# Tuning a minibinder against a cupin from Actinomycetota

The target is a cupin from Actinomycetota: MTITSAEGTEAIHKAADDLPWAEMGGGNKLRLLQVNEREGLWIIENIFMAGFAVQQHRHTGPVWGYTVSGAWKYKEYDYVNRAGSFLYEPAGSIHTLTCIEDNTQVWFHMYGCNLNLDDSGNITSVSDGAGTLQAYLAMCEAQGLGVPNVIIN

The starting minibinder: SRARRRRARALARLILFLIIRRMDLTIVNPEGLEDDGDRFEVDLVSPEGRPYRFRYSSDDDDNVELLFVRL

All structures and binding effects here are computed, and none has been tested by experiment.

## 1. L66I

L66, on the binder's third strand, just grazes the target's M24. With isoleucine there, the variant is predicted to bind far worse than the starting design, which remains the current lead. The model cannot place it reliably, and such a slight original contact does not explain the drop.

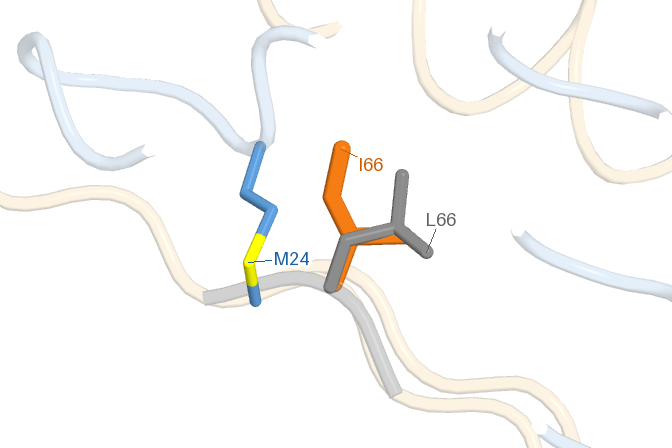
L66I overlaid on the earlier pose near target M24, with the old side chain gray, the new one orange and target residues blue. Each close-up shows one of several predicted models, with close polar atoms joined by dashes; the text follows the consensus of the predictions, so the two can differ.

## 2. F68T and L71Q

The binder's strand residue F68 brushes target G131 and A135, while L71, at the chain's end, rests on target S125. Making both polar is predicted to weaken binding, and the docking becomes uncertain. Lost hydrophobic surface may be the cause, though either swap could be responsible.

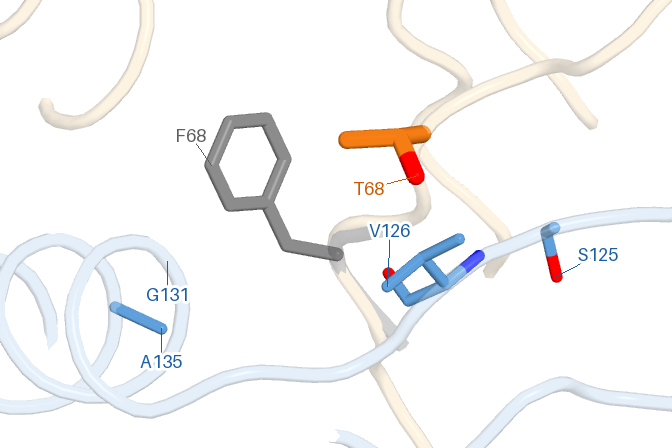
F68T overlaid on the earlier pose, with target S125, V126, G131 and A135.

## 3. L14I and V69Q

L14, in the binder's first helix, contacts target A142, and V69, in its third strand, lies against target S125 and V126. The pair is strongly disfavored by the calculation, leaving no dependable pose. Isoleucine suits helices less than leucine does, and glutamine suits strands less than valine, so both are suspects.

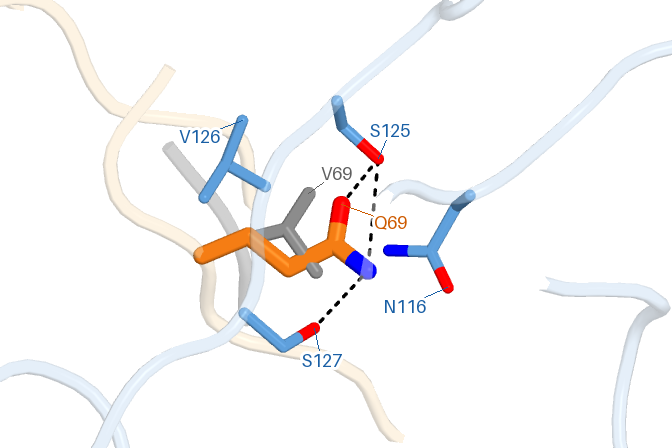
V69Q beside target N116, S125, V126 and S127.

## 4. R22P

The binder's R22 leans on L137 in a target helix. The proline variant is expected to be a weaker binder, and its position on the target is unresolved. Proline lacks a backbone NH, so it probably disturbs the binder's helix as well as removing arginine's reach.

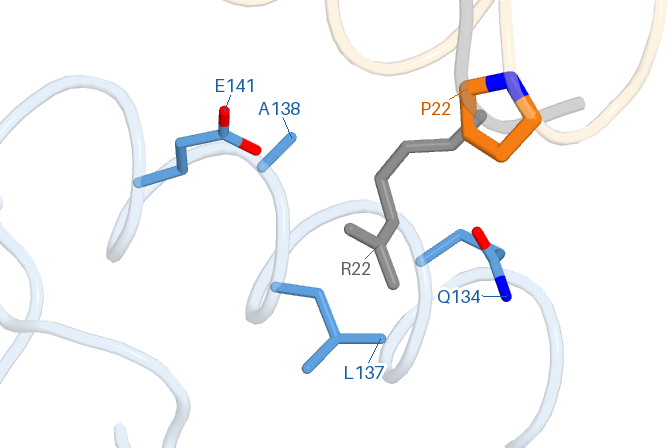
R22P near target Q134, L137, A138 and E141.

## 5. R13K

R13 sits in the binder's first helix with no lasting target contact. Lysine is predicted to bind better, and this variant becomes the current lead. K13 keeps the positive charge and makes no stable contact either, so the interface offers no explanation.

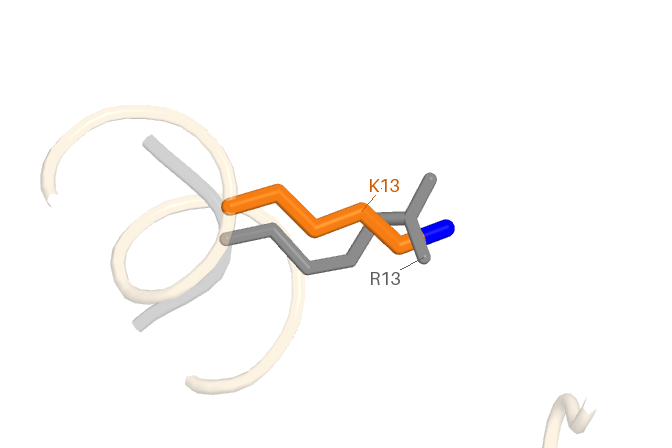
R13K, with no target residue near enough to draw.

## 6. L18A

The binder's helical L18 presses against target A138, E141 and A142. Trimming it to alanine is favored by the calculation, and the swap joins R13K in the current lead.

A18 touches only A138, and the binder's L11 and L14 lose their close packing with A142. Fewer contacts can evidently give a better prediction. Perhaps a small, helix-friendly residue lets the two helices settle together more comfortably.

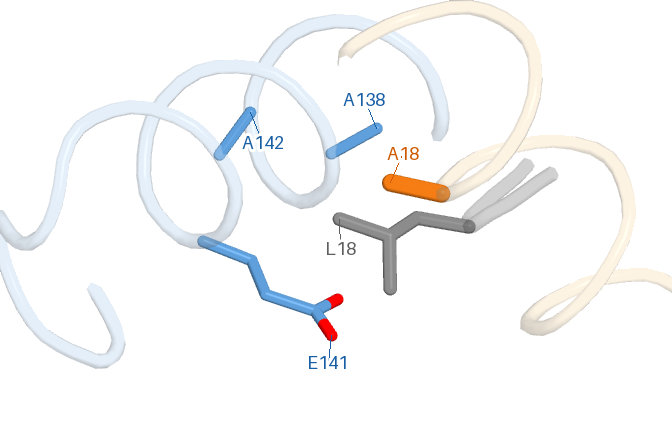
L18A facing target A138, E141 and A142.

## 7. I19A and N63D

I19, on the binder's helix, covers target A135 and A138, and N63, on its third strand, meets target G51. This variant is much less likely to bind, by the model, and finds no convincing pose. Alanine may leave a gap, or aspartate may bring an unwelcome charge; the pairing cannot separate them.

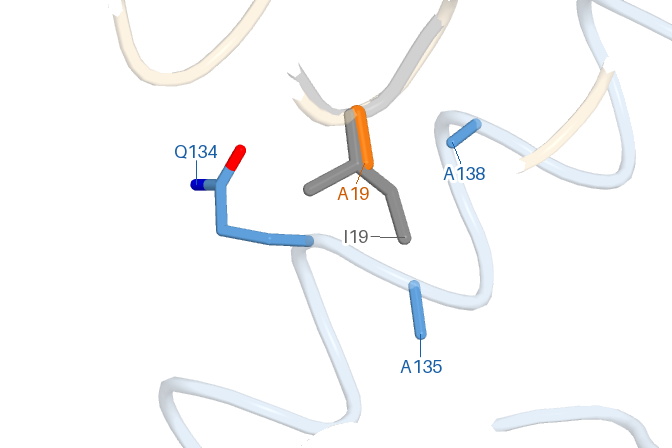
I19A overlaid on the earlier pose, with target Q134, A135 and A138.

## 8. L66I

This swap returns on a lead carrying K13 and A18, where the binder's L66 still only grazes target M24. Predicted binding is about the same, so the current lead stays.

I66 sits more firmly against M24, and the binder's V64 picks up target G26, without apparent benefit. The contrast with variant 1 suggests that a swap's effect depends on the surrounding design.

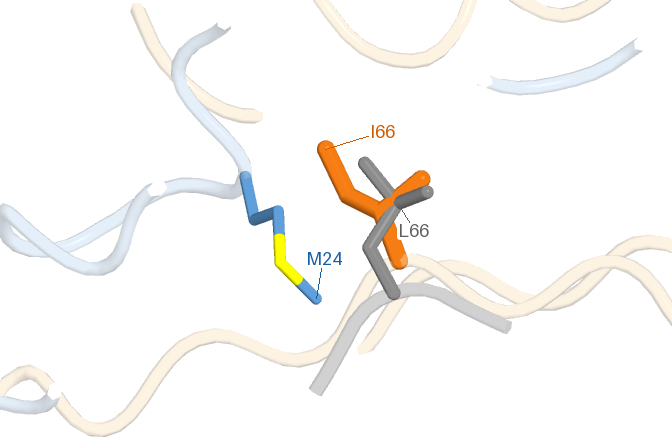
L66I next to target M24.

## 9. R22Y

In the current lead, the binder's R22 lies across target L137 and A138. Tyrosine is predicted to weaken binding sharply.

Y22 keeps both contacts and adds a hydrogen bond to target E141, while the binder's L11 regains target A142, so the contacts alone do not explain the loss. Arginine's flexibility, or its positive charge near the acidic E141, may matter more than the added bond.

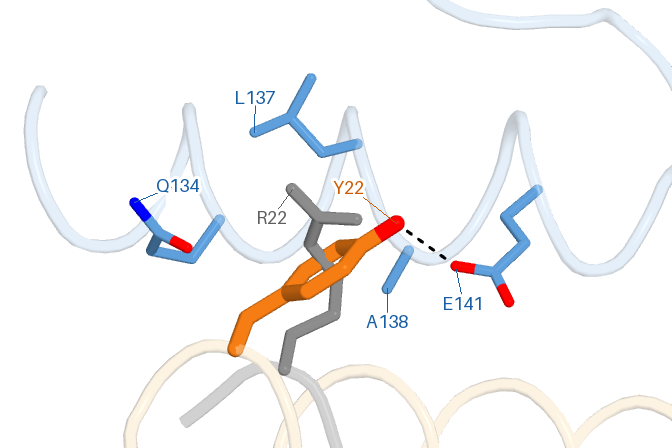
R22Y among target Q134, L137, A138 and E141.

## 10. L67A

The binder's strand residue L67 makes only glancing contact with target Q55. Alanine leaves predicted binding essentially unchanged and is not kept. A67 has no steady partner on the target, which suggests that the leucine contributes little.

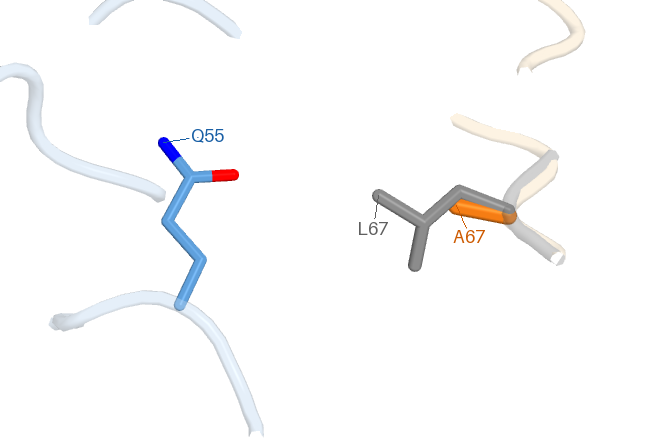
L67A near target Q55.

## 11. I15R and N63G

The binder's helical I15 nestles against target M139, and N63 touches target G51. Together, these swaps give what is expected to be a much weaker binder, with no trustworthy placement. Arginine puts a charge against a greasy methionine, and glycine may loosen the strand. Either could account for the result.

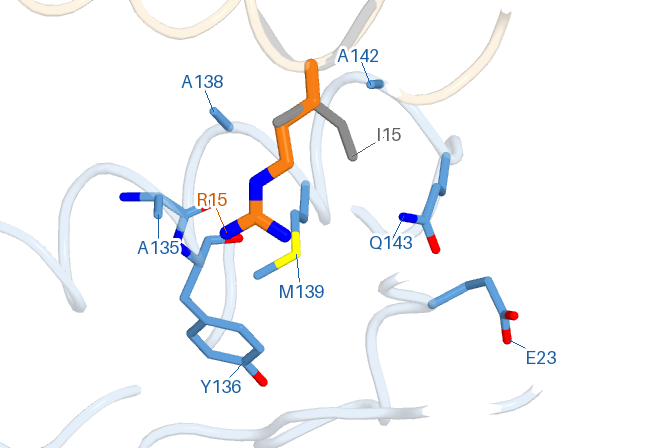
I15R overlaid on the earlier pose, with target M139 and neighbors including A138, A142 and Q143.

## 12. A18E and R22P

The binder's A18 touches target A138, and R22, a helical turn away, contacts target L137 and A138. This variant is predicted to bind far worse, and the model settles on no clear pose. Proline was already disfavored alone. Glutamate could add crowding and repel target E141, but its share is unknown.

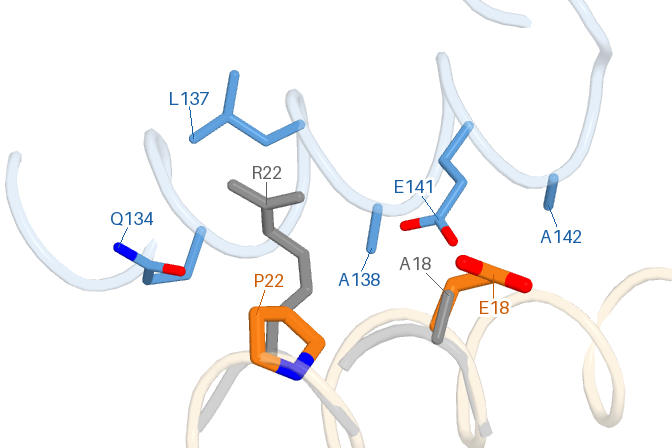
A18E and R22P overlaid on the earlier pose, with target Q134, L137, A138, E141 and A142.

## 13. L14R and I19L

On the binder's helix, L14 now only skims target A142, while I19 contacts target A135 and A138. The pair is predicted to strengthen binding, and both swaps enter the current lead.

R14 lies against A142 and hydrogen-bonds to its backbone, plausibly using a carbonyl left available near the end of the target helix. L19 keeps A138 and trades A135 for target Q134. Leucine is also the better helix former, so neither swap can claim the gain alone.

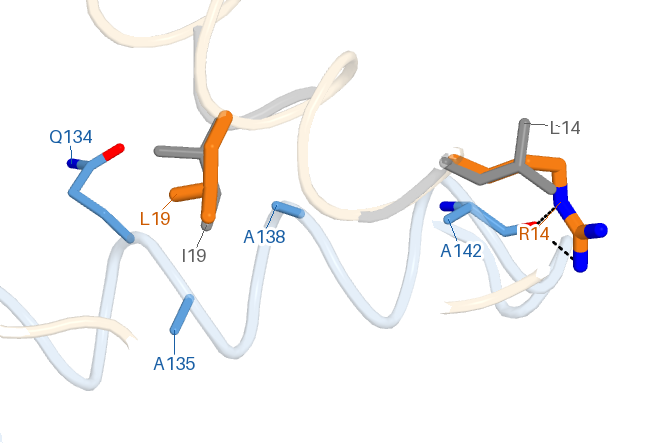
L14R and I19L alongside target Q134, A135, A138 and A142.

## 14. I20V and L66I

The binder's helical I20 has no persistent target contact, and L66 lightly touches target M24. The calculation rates this variant about level with the current lead, which stays. V20 also makes no steady contact and I66 only brushes M24, consistent with both being peripheral in this design.

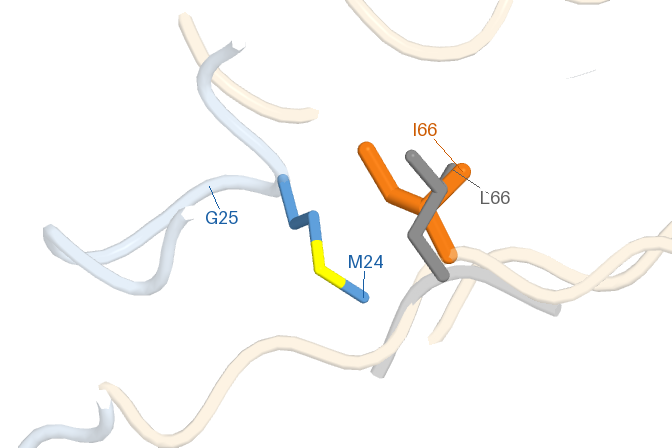
L66I beside target M24 and G25.

## 15. R21F

R21, on the binder's helix, forms a salt bridge with target E141. With phenylalanine, the design is far less likely to bind, by the model.

F21 holds no stable target contact, and the binder's L11 exchanges target E23 for A142. An uncharged ring cannot replace the ion pair, whose loss is the likeliest cause.

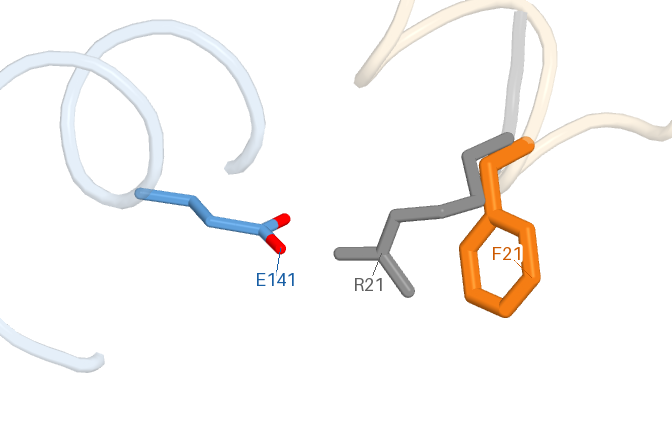
R21F opposite target E141.

## 16. A8V

A8, early in the binder's helix, just reaches target G25. Valine is heavily disfavored by the calculation.

V8 makes no lasting target contact, and the binder's L11 loses target E23. The branched side chain may fit this stretch of helix poorly and nudge it out of position.

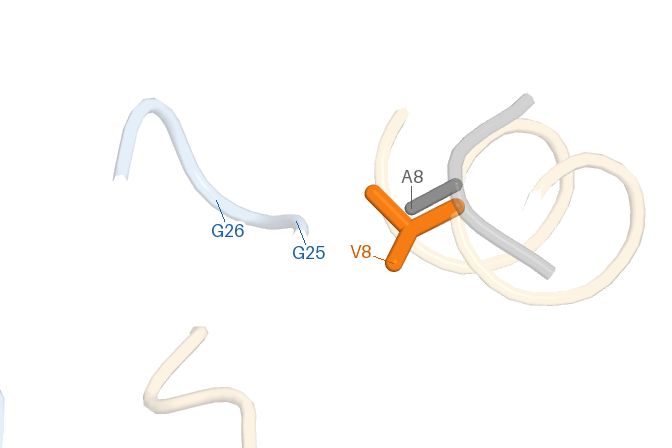
A8V near target G25 and G26.

## 17. L67Q

In the current lead, the binder's L67 has no consistent target contact. The glutamine variant is predicted to bind about as well and is not carried forward. Q67 only brushes target N116. As with alanine earlier, the target seems largely indifferent to this side chain.

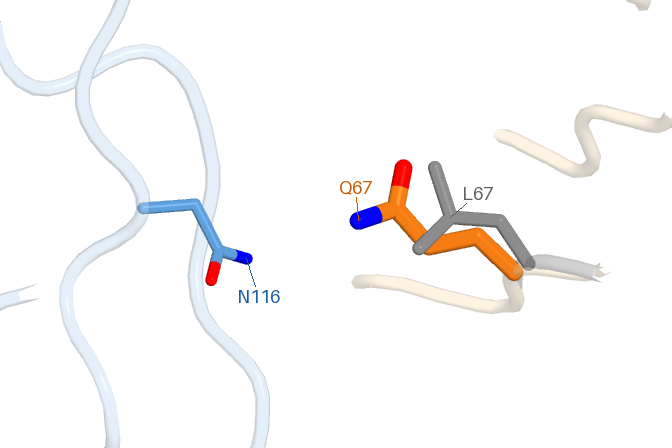
L67Q near target N116.

## 18. A8V and R14K

The binder's A8 grazes target G25, while R14 contacts target A142 and hydrogen-bonds to its backbone. This variant is expected to be a far weaker binder, and it cannot be docked with confidence. Lysine may miss arginine's hydrogen bond, but A8V alone already causes a large predicted loss, so K14 cannot be judged separately.

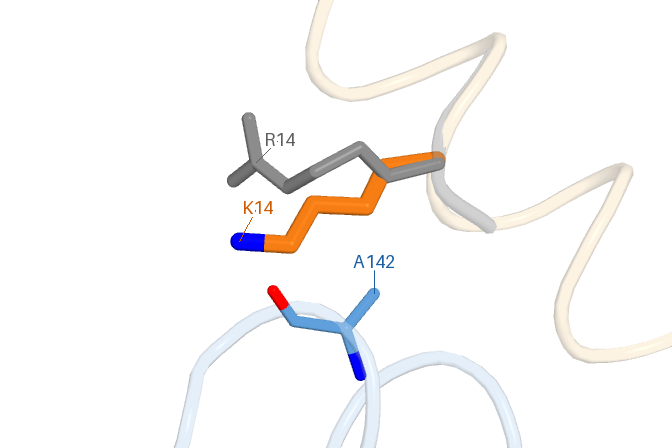
R14K overlaid on the earlier pose, next to target A142.

## The final design

The best design is variant 13, carrying R13K, L14R, A18 in place of L18, and I19L. It is predicted to bind far better than the start, with a confidently modeled interface.

Its sequence: SRARRRRARALAKRILFALIRRMDLTIVNPEGLEDDGDRFEVDLVSPEGRPYRFRYSSDDDDNVELLFVRL

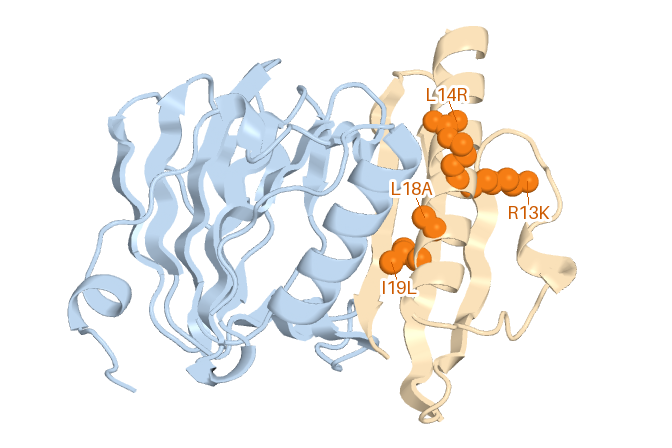
The whole final complex, with the target pale blue, the binder pale orange and side chains that differ from the start as orange spheres.

## What this target wants

The predictions favor a binder helix laid along the target's Q134 to Q143. At its center, binder position 18 does better with alanine than leucine against target A138. Hydrophobic side chains flank it in the best design: I15 on target M139, L19 on Q134 and A138, L11 on E23 and Q143, and M23 on Q134.

Arginines complete this face. The binder's R21 pairs with target E141 and R22 covers L137 and A138, each supported by single swaps. R14 reaches the backbone of target A142, though its benefit appears only together with L19. K13 is also favored, for reasons the contacts do not reveal.

The binder's third strand supplies a second anchor. V69 rests on target S125 and V126, while R70 makes a backbone hydrogen bond with V126 and a salt bridge with D128. N63 and V64 meet target G51 and G25. These side chains are never varied alone, so their roles rest mainly on the modeled structure. Binder position 67 is tolerant, as is 66 in the later designs.

The calculations argue against proline or tyrosine at binder position 22, phenylalanine at 21 and valine at 8. Paired swaps also suggest caution with charge at 15 or 18, alanine at 19, changes at 63, and polar replacements at 68, 69 or 71.